# Mutating a minibinder against ribosomal protein bS20

The target is the bacterial small ribosomal subunit protein bS20.

Target sequence: MANYKSAKKRIKVADRNRVQNSLVKSRARTAMKKVVRALGDNSTDLESLTKLAVSELDKAQAKGVLHKNAVARHKSRLMKKVNATAQA

Starting binder sequence: PGPEEMRRLRARAAELGAEYDRIIIRLLRKGKLKEVPKPDFDRIVDLIEEIPEIPTEASLDIAARDLRYLVSFLQ

Here is the predicted structure of the unmutated complex.
């Protein structure tokens, strides 16, 4: 049976992983928010911001933080807003 | 909450998310999104994107209130 030090180390690792997963999700959310804000401001950075948001969602999927279905849903919702506005 | 209640909460969360998207698109098409104060916009986006993950009645009630606030900019 692992001693107390081994159990404490596993708890510390689990806490670090929870924080890292939260940060990965936050980056994706922030990137998506910047796209929507750029649409409202008619920013010339829209294309680069959109690519960044898709990249952050893909990173979250690759790290297992977001399920592939959740990533697909977020991309679809984001692109719907981009497409509906960019053609106006 | 049990499985059926969680399913109901997630369904309401999905409905609110879809309504949010429609409201945002209308605000964008009318050029009115920029009239929403940035702190309010930031808070509402953070709430709506969080709801599909872990819905509660309280969070859904706040989201519904925030959607009504956004609608007020459409007059």
């Amino acid at each position: 049976m692992a001693n107390y030090k081994s159990a404490k180390k596993r708890i510390k690792v689990a806490d670090r992983n929870r924080v890292q997963n939260s940060l990965v999700k936050s980056r994706a959310r922030t990137a998506m928010k910047k796209v929507v804000r750029a649409l409202g401001d008619n920013s010339t950075d829209l294309e680069s911001l959109t690519k960044l948001a898709v990249s952050e969602l893909d990173k979250a999927q690759a790290k297992g933080v977001l399920h592939k279905n959740a990533v697909a849903r977020h991309k679809s919702r984001l692109m719907k807003k981009v497409n509906a506005t960019a053609q106006a | 909450p049990g499985p059926e209640e969680m399913r109901r909460l997630r369904a309401r969360a999905a409905e609110l998310g879809a309504e949010y998207d429609r409201i945002i698109i209308r605000l964008l098409r009318k050029g009115k999104l920029k009239e929403v104060p940035k702190p309010d916009f930031d808070r509402i986006v953070d709430l709506i994107e969080e709801i599909p993950e872990i819905p509660t009645e309280a969070s859904l009630d706040i989201a519904a209130r925030d959607l009504r606030y956004l609608v007020s900019f459409l007059q």

Every structure and every effect on binding described here is a computed prediction, not a measurement.

## The first helix and the connecting loop

Does the binder mutation L33Y weaken or strengthen association with the target?

Prediction: Weakens it. In the binder's loop, L33 rests against target V36. Tyrosine also reaches target R37, and binder K34 gains a salt bridge to target D41. However, binder F41 loses target K33 and V36, and binder I25 loses target K80, suggesting that the larger ring disturbs the packing. The start remains the best design so far, the parent and reference for each variant until one improves on it.

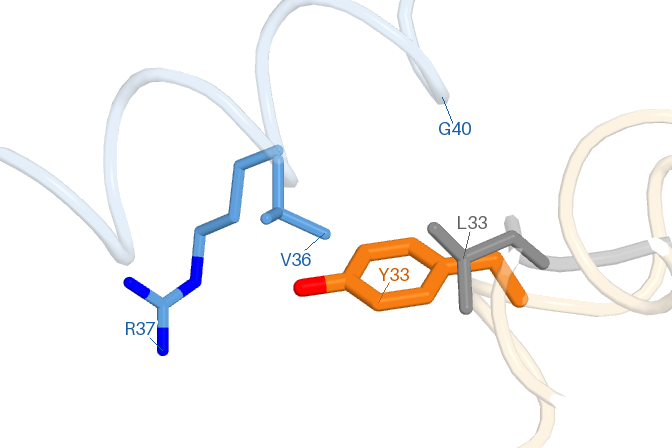
L33Y beside target V36, R37 and G40, with the old side chain gray, the new one orange and target residues blue. Each close-up shows one of several predicted models, with close polar atoms joined by dashes; the description keeps to bonds found in a majority of the models.

In what direction, if any, would I25E+L33A move binding?

Prediction: Sharply downward. Binder I25, in the first helix, lies against target K80, K81 and A84, while binder L33 covers target V36. The variant cannot be placed reliably on the target. Losing two hydrophobic side chains is a plausible cause, though their effects cannot be separated.

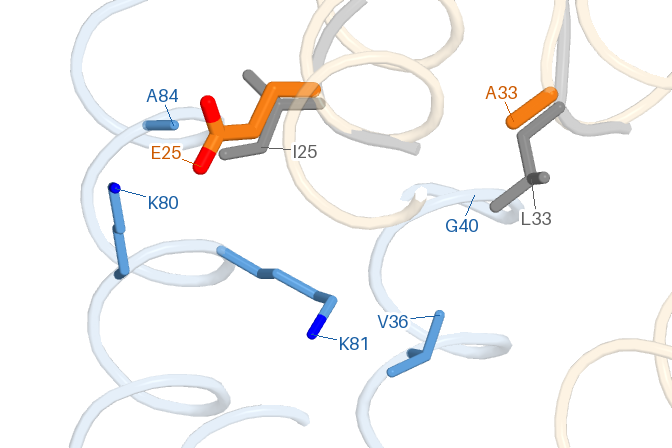
I25E+L33A with target V36, K80, K81 and A84.

Is this binder improved by D21E+R29D?

Prediction: It appears not; binding worsens greatly. Binder D21 forms salt bridges with target R77 and K81, and binder R29 hydrogen-bonds to the backbone of target A84. Lengthening one side chain and reversing the other's charge could disrupt both sites, but no dependable pose emerges to confirm this.

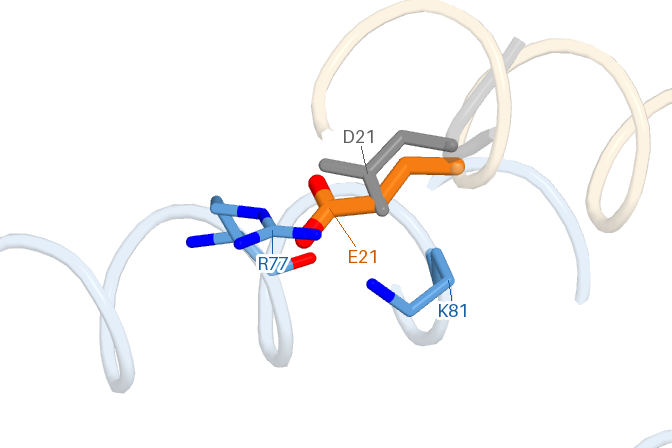
D21E near target R77 and K81, with the variant laid onto the earlier design's pose.

## The acidic face of the second helix

Is the interaction likely to be reinforced by I25L+D46I+E53V?

Prediction: No, likely severely undermined. Binder D46 and E53 give up their salt bridges to target K33 and K25, respectively, and binder L25 keeps target K80 and K81 but misses A84. The pose shifts, breaking the links from binder G17 and E49 to target R77 and from binder F41 to target K33. This basic surface probably favors the acids that are removed.

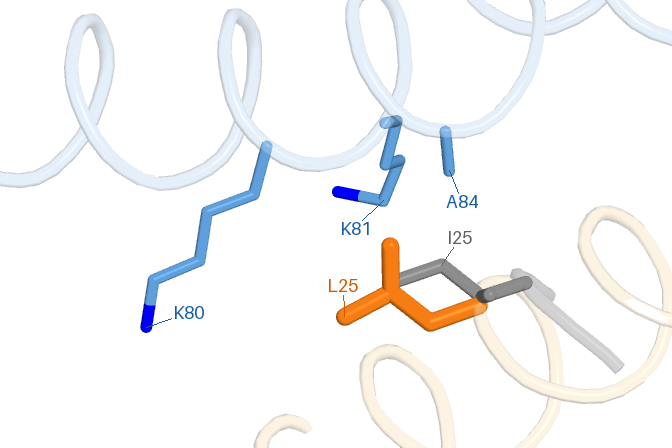
I25L beside target K80, K81 and A84.

Does the I25M+E49D variant weaken or strengthen the association?

Prediction: Weakens it. Binder E49 lies along target R29, hydrogen-bonds to target H74 and pairs with target R77. Aspartate keeps only a packing contact with H74, perhaps because it is too short. Binder M25 also loses target K80, so either mutation could be responsible.

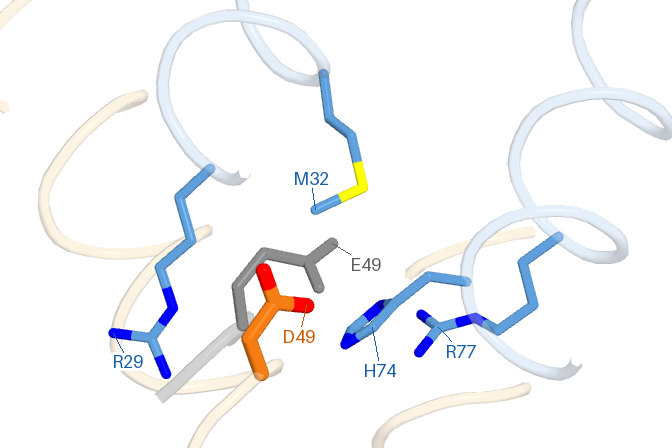
E49D among target R29, M32, H74 and R77.

In what direction, if any, would E49W move binding?

Prediction: Upward. Tryptophan gives up the hydrogen bond and salt bridge but lies against target R29, M32 and H74, while binder K38 gains contact with target R37. A broad ring covering methionine and the hydrocarbon stem of arginine seems worth more here than a charge pair. E49W is carried forward.

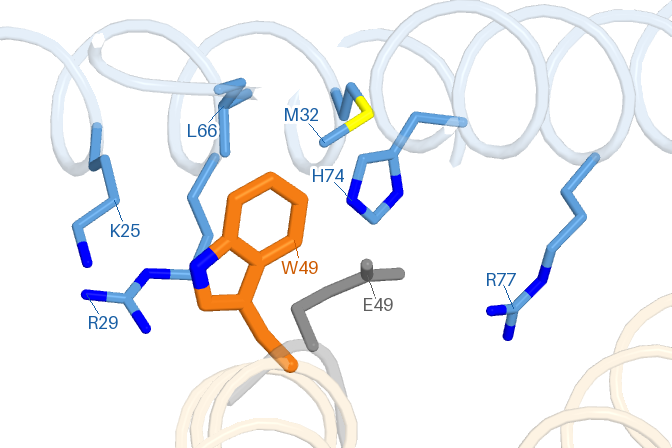
E49W among target R29, M32, L66, H74 and R77.

## Where the helices meet the loop

Is this binder improved by I24W+K38Q+V45K?

Prediction: It appears not; binding worsens greatly. Before the change, binder I24, K38 and V45 touch target K81, R37 and K33, respectively; afterward, the binder's placement is uncertain. Glutamine would relieve the like charges near target R37, but tryptophan may crowd its site, and the new lysine may repel target K33.

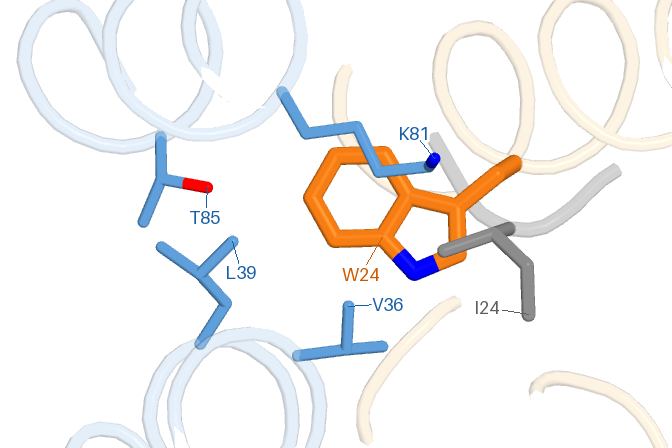
I24W with target V36, L39, K81 and T85.

Is the interaction likely to be reinforced by R29K?

Prediction: No, likely left as is. In the best design so far, binder R29 only grazes target A84 and Q87. Lysine keeps the charge and settles against A84 with no evident benefit, so this variant is set aside.

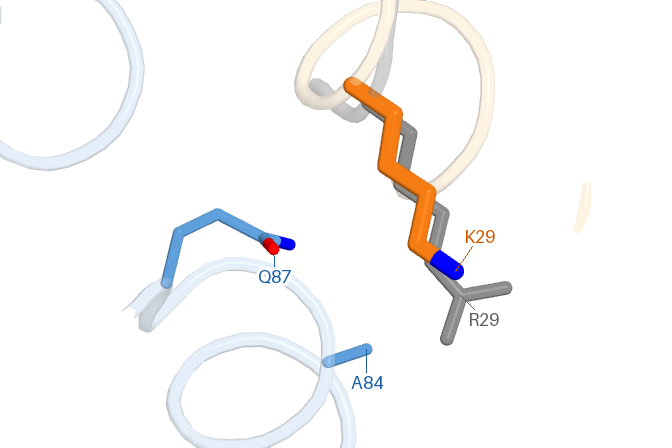
R29K beside target A84 and Q87.

Does L28F+R29F+D42Y weaken or strengthen the association?

Prediction: Weakens it greatly. Binder position 28 trades target L39 for T85 and A88, binder F29 meets target A84, and binder Y42 replaces a salt bridge to target R37 with simple packing. Binder L33 also moves from target V36 to L39. New contacts elsewhere apparently cannot offset the lost charge pair and rearranged packing.

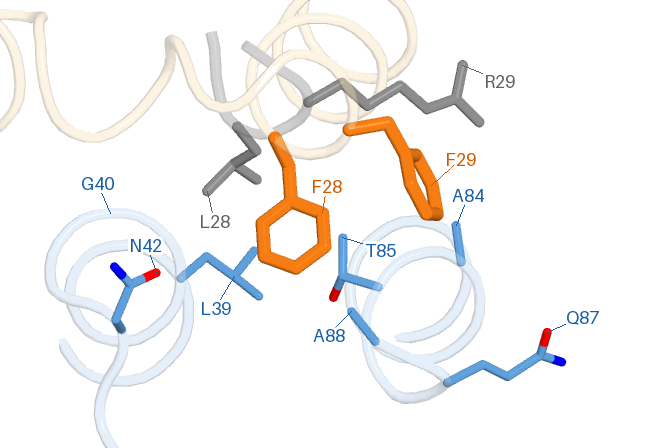
L28F+R29F near target L39, A84, T85 and A88.

In what direction, if any, would D46E move binding?

Prediction: Downward. Binder D46 bridges to both R29 and K33 of the target, whereas glutamate merely leans on target R29. Binder D42 picks up a salt bridge to target K33, but binder L33 loses target V36. Since the charge is unchanged, side-chain length seems to matter here.

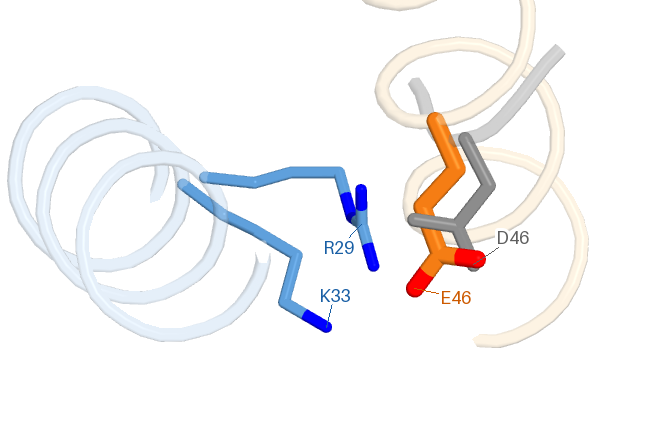
D46E with target R29 and K33.

Is this binder improved by D21V+L33Y+V45D?

Prediction: It appears not; binding is far worse. Valine cannot make the salt bridges from binder D21 to target R77 and K81, and the other mutations replace side chains resting on target V36, G40 and K33. L33Y is already unfavorable alone in the starting design, but without a trustworthy pose the blame cannot be divided.

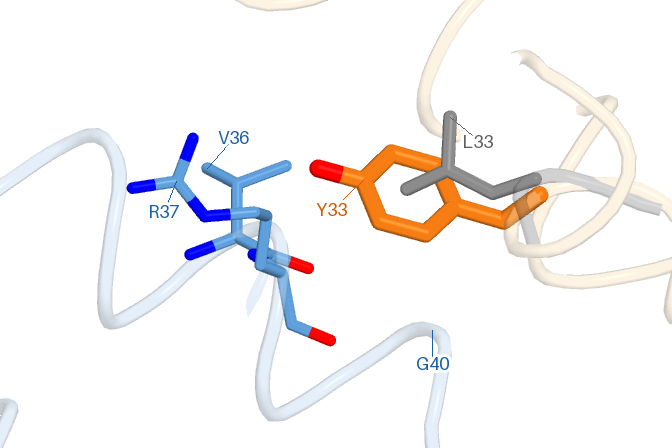
L33Y near target V36, R37 and G40, with the variant laid onto the earlier design's pose.

Is the interaction likely to be reinforced by L28K+L33F+D46W?

Prediction: No, likely badly undermined. The variant finds no convincing position on the target. It puts a charge where binder L28 meets hydrophobic target L39, enlarges the residue facing target V36 and G40, and removes the acid bridging target R29 and K33. Any of these could contribute.

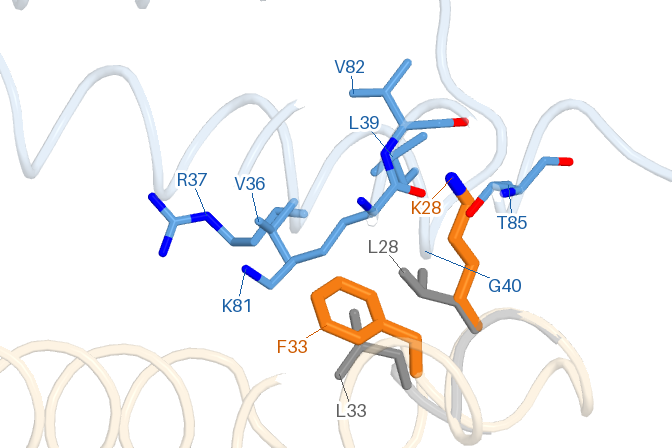
L28K+L33F near target V36, L39, G40 and T85, with the variant laid onto the earlier design's pose.

Does the D42E+E50L variant weaken or strengthen the association?

Prediction: Weakens it greatly. The second helix loses its salt bridges from binder D42 to target R37 and from binder E50 to target R29. The new glutamate only skims R37, the leucine finds no lasting partner, and binder K38 leaves R37 too. Well-placed acids again seem important.

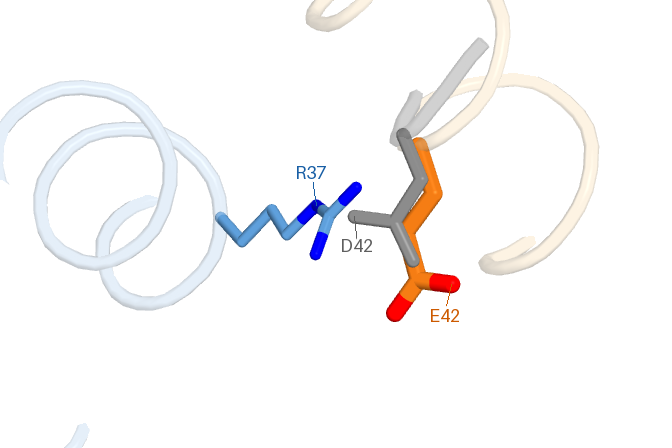
D42E beside target R37, with the old binder laid onto the new pose.

In what direction, if any, would L28I+P52Q move binding?

Prediction: Upward. Binder I28 keeps target L39 and adds G40 and T85. Binder P52 has no stable contact, while glutamine brushes target R73 and R77. Isoleucine's branching may fit better, and removing proline may steady the second helix, but neither is tested alone. Both mutations are carried forward.

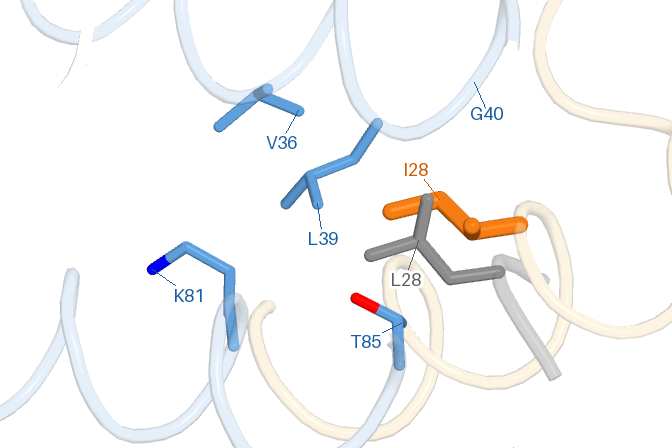
L28I among target V36, L39, G40 and T85.

## Along the target's C-terminal helix

Is this binder improved by Y20K?

Prediction: It appears not; binding worsens. Binder Y20, in the first helix, makes only glancing contact with target R77. Lysine brings a positive charge close to target K81, so repulsion is a likely explanation.

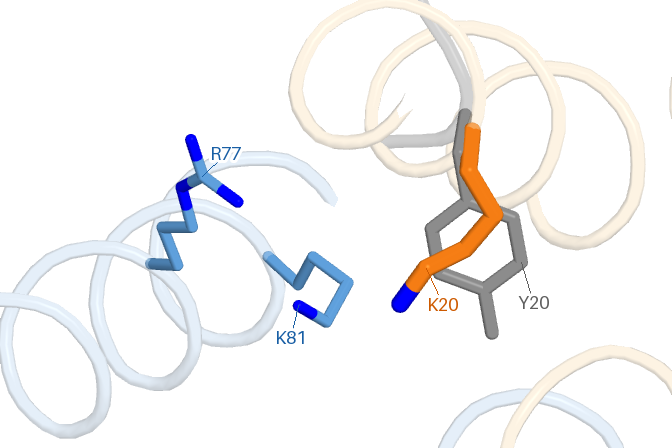
Y20K near target R77 and K81.

Is the interaction likely to be reinforced by I25A?

Prediction: No, likely severely undermined. Binder I25 nestles against target K81, A84 and T85, and alanine holds none of them consistently. This single mutation suggests that hydrophobic bulk here anchors the first helix.

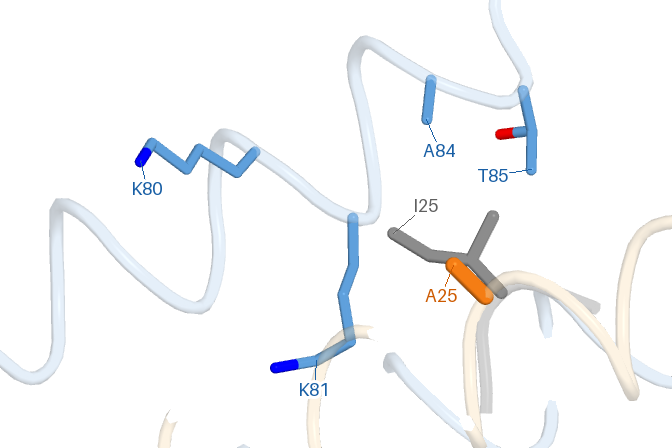
I25A with target K80, K81, A84 and T85.

Does G2S+W49V weaken or strengthen the association?

Prediction: Weakens it. Binder W49 spans target R29, M32, L66 and H74. Valine reaches only target R29, which also loses its salt bridge to binder D46. Binder position 2 has no persistent contact either way, making the lost ring the likelier cause.

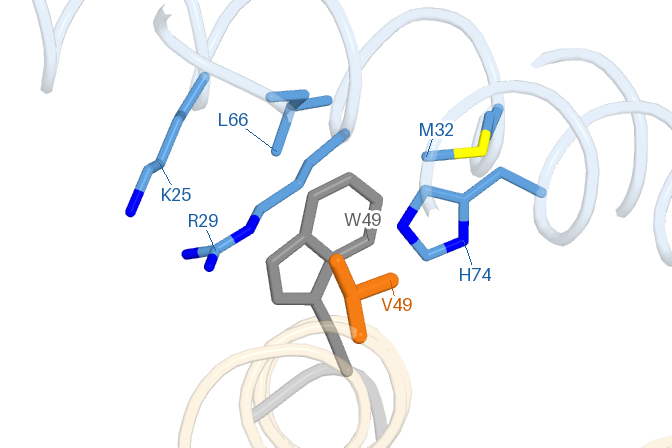
W49V among target R29, M32, L66 and H74.

In what direction, if any, would G17I+R29K+Q52D move binding?

Prediction: Upward. Binder I17 exchanges a backbone hydrogen bond to target R77 for packing against it, and binder D52 forms a salt bridge with target R73. Binder K29 loses arginine's hydrogen bond to target A84, only grazing A84 and T85. Binder D42 and W49 add packing against target K33 and A28, respectively. Since R29K alone changes little in an earlier design, the other two mutations probably supply the gain. All three are carried forward.

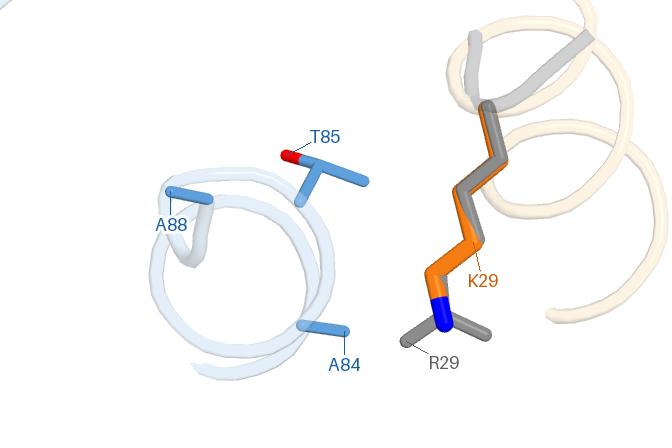
R29K beside target A84, T85 and A88.

## The edge of the loop

Is this binder improved by K34L?

Prediction: It appears not; binding stays about the same. Binder K34 hardly reaches target D41, whereas leucine lies against target R37, G40 and D41, and binder K29 gains target A88. The contacts do not explain the lack of benefit, and the mutation is not kept.

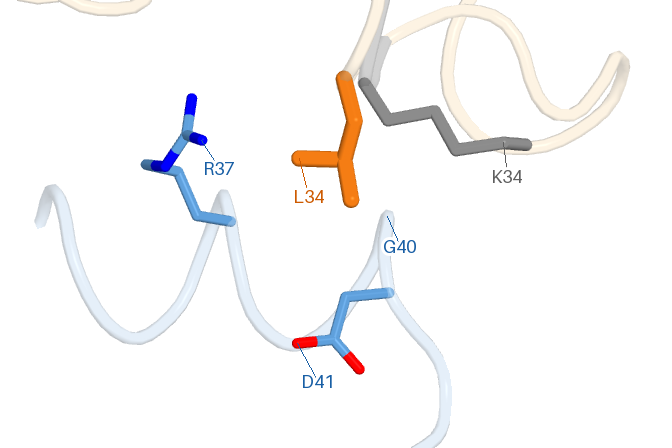
K34L beside target R37, G40 and D41.

## What bS20 wants from a binder

The best design overall carries G17I+L28I+R29K+E49W+P52D. It has a confidently modelled interface and is predicted to bind far better than the start.

Final binder sequence: PGPEEMRRLRARAAELIAEYDRIIIRLIKKGKLKEVPKPDFDRIVDLIWEIDEIPTEASLDIAARDLRYLVSFLQ

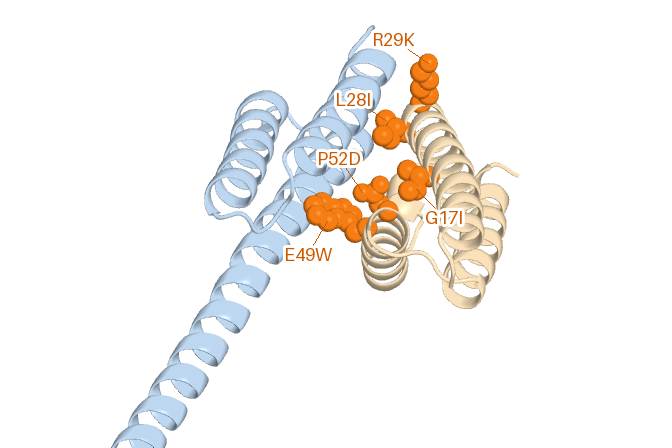
The final complex, with the target pale blue, the binder pale orange and side chains that differ from the start as orange spheres.

The predictions favor aliphatic side chains on the binder's first helix and loop: I25 against target K81, A84 and T85, I28 against target L39, and L33 against target V36. Binder I17, I24, F41 and V45 extend this packing, largely over the stems of target lysines and arginines. At binder position 49, tryptophan is favored over the acids and valine tried, ending up against target K25, A28, R29, L66 and H74.

Around this packing, the predictions favor binder acids matched to target bases: D21 with R77 and K81, D42 with K33, D46 with R29 and K33, D52 with R73, and E53 with K25. Most of these are tested only in combination, so their individual worth is uncertain.

On the binder, the predictions argue against shrinking I25, lengthening D46, putting an aromatic ring at position 33, or placing lysine at position 20 beside target K81. Neither a conserved charge nor an added contact guarantees better predicted binding.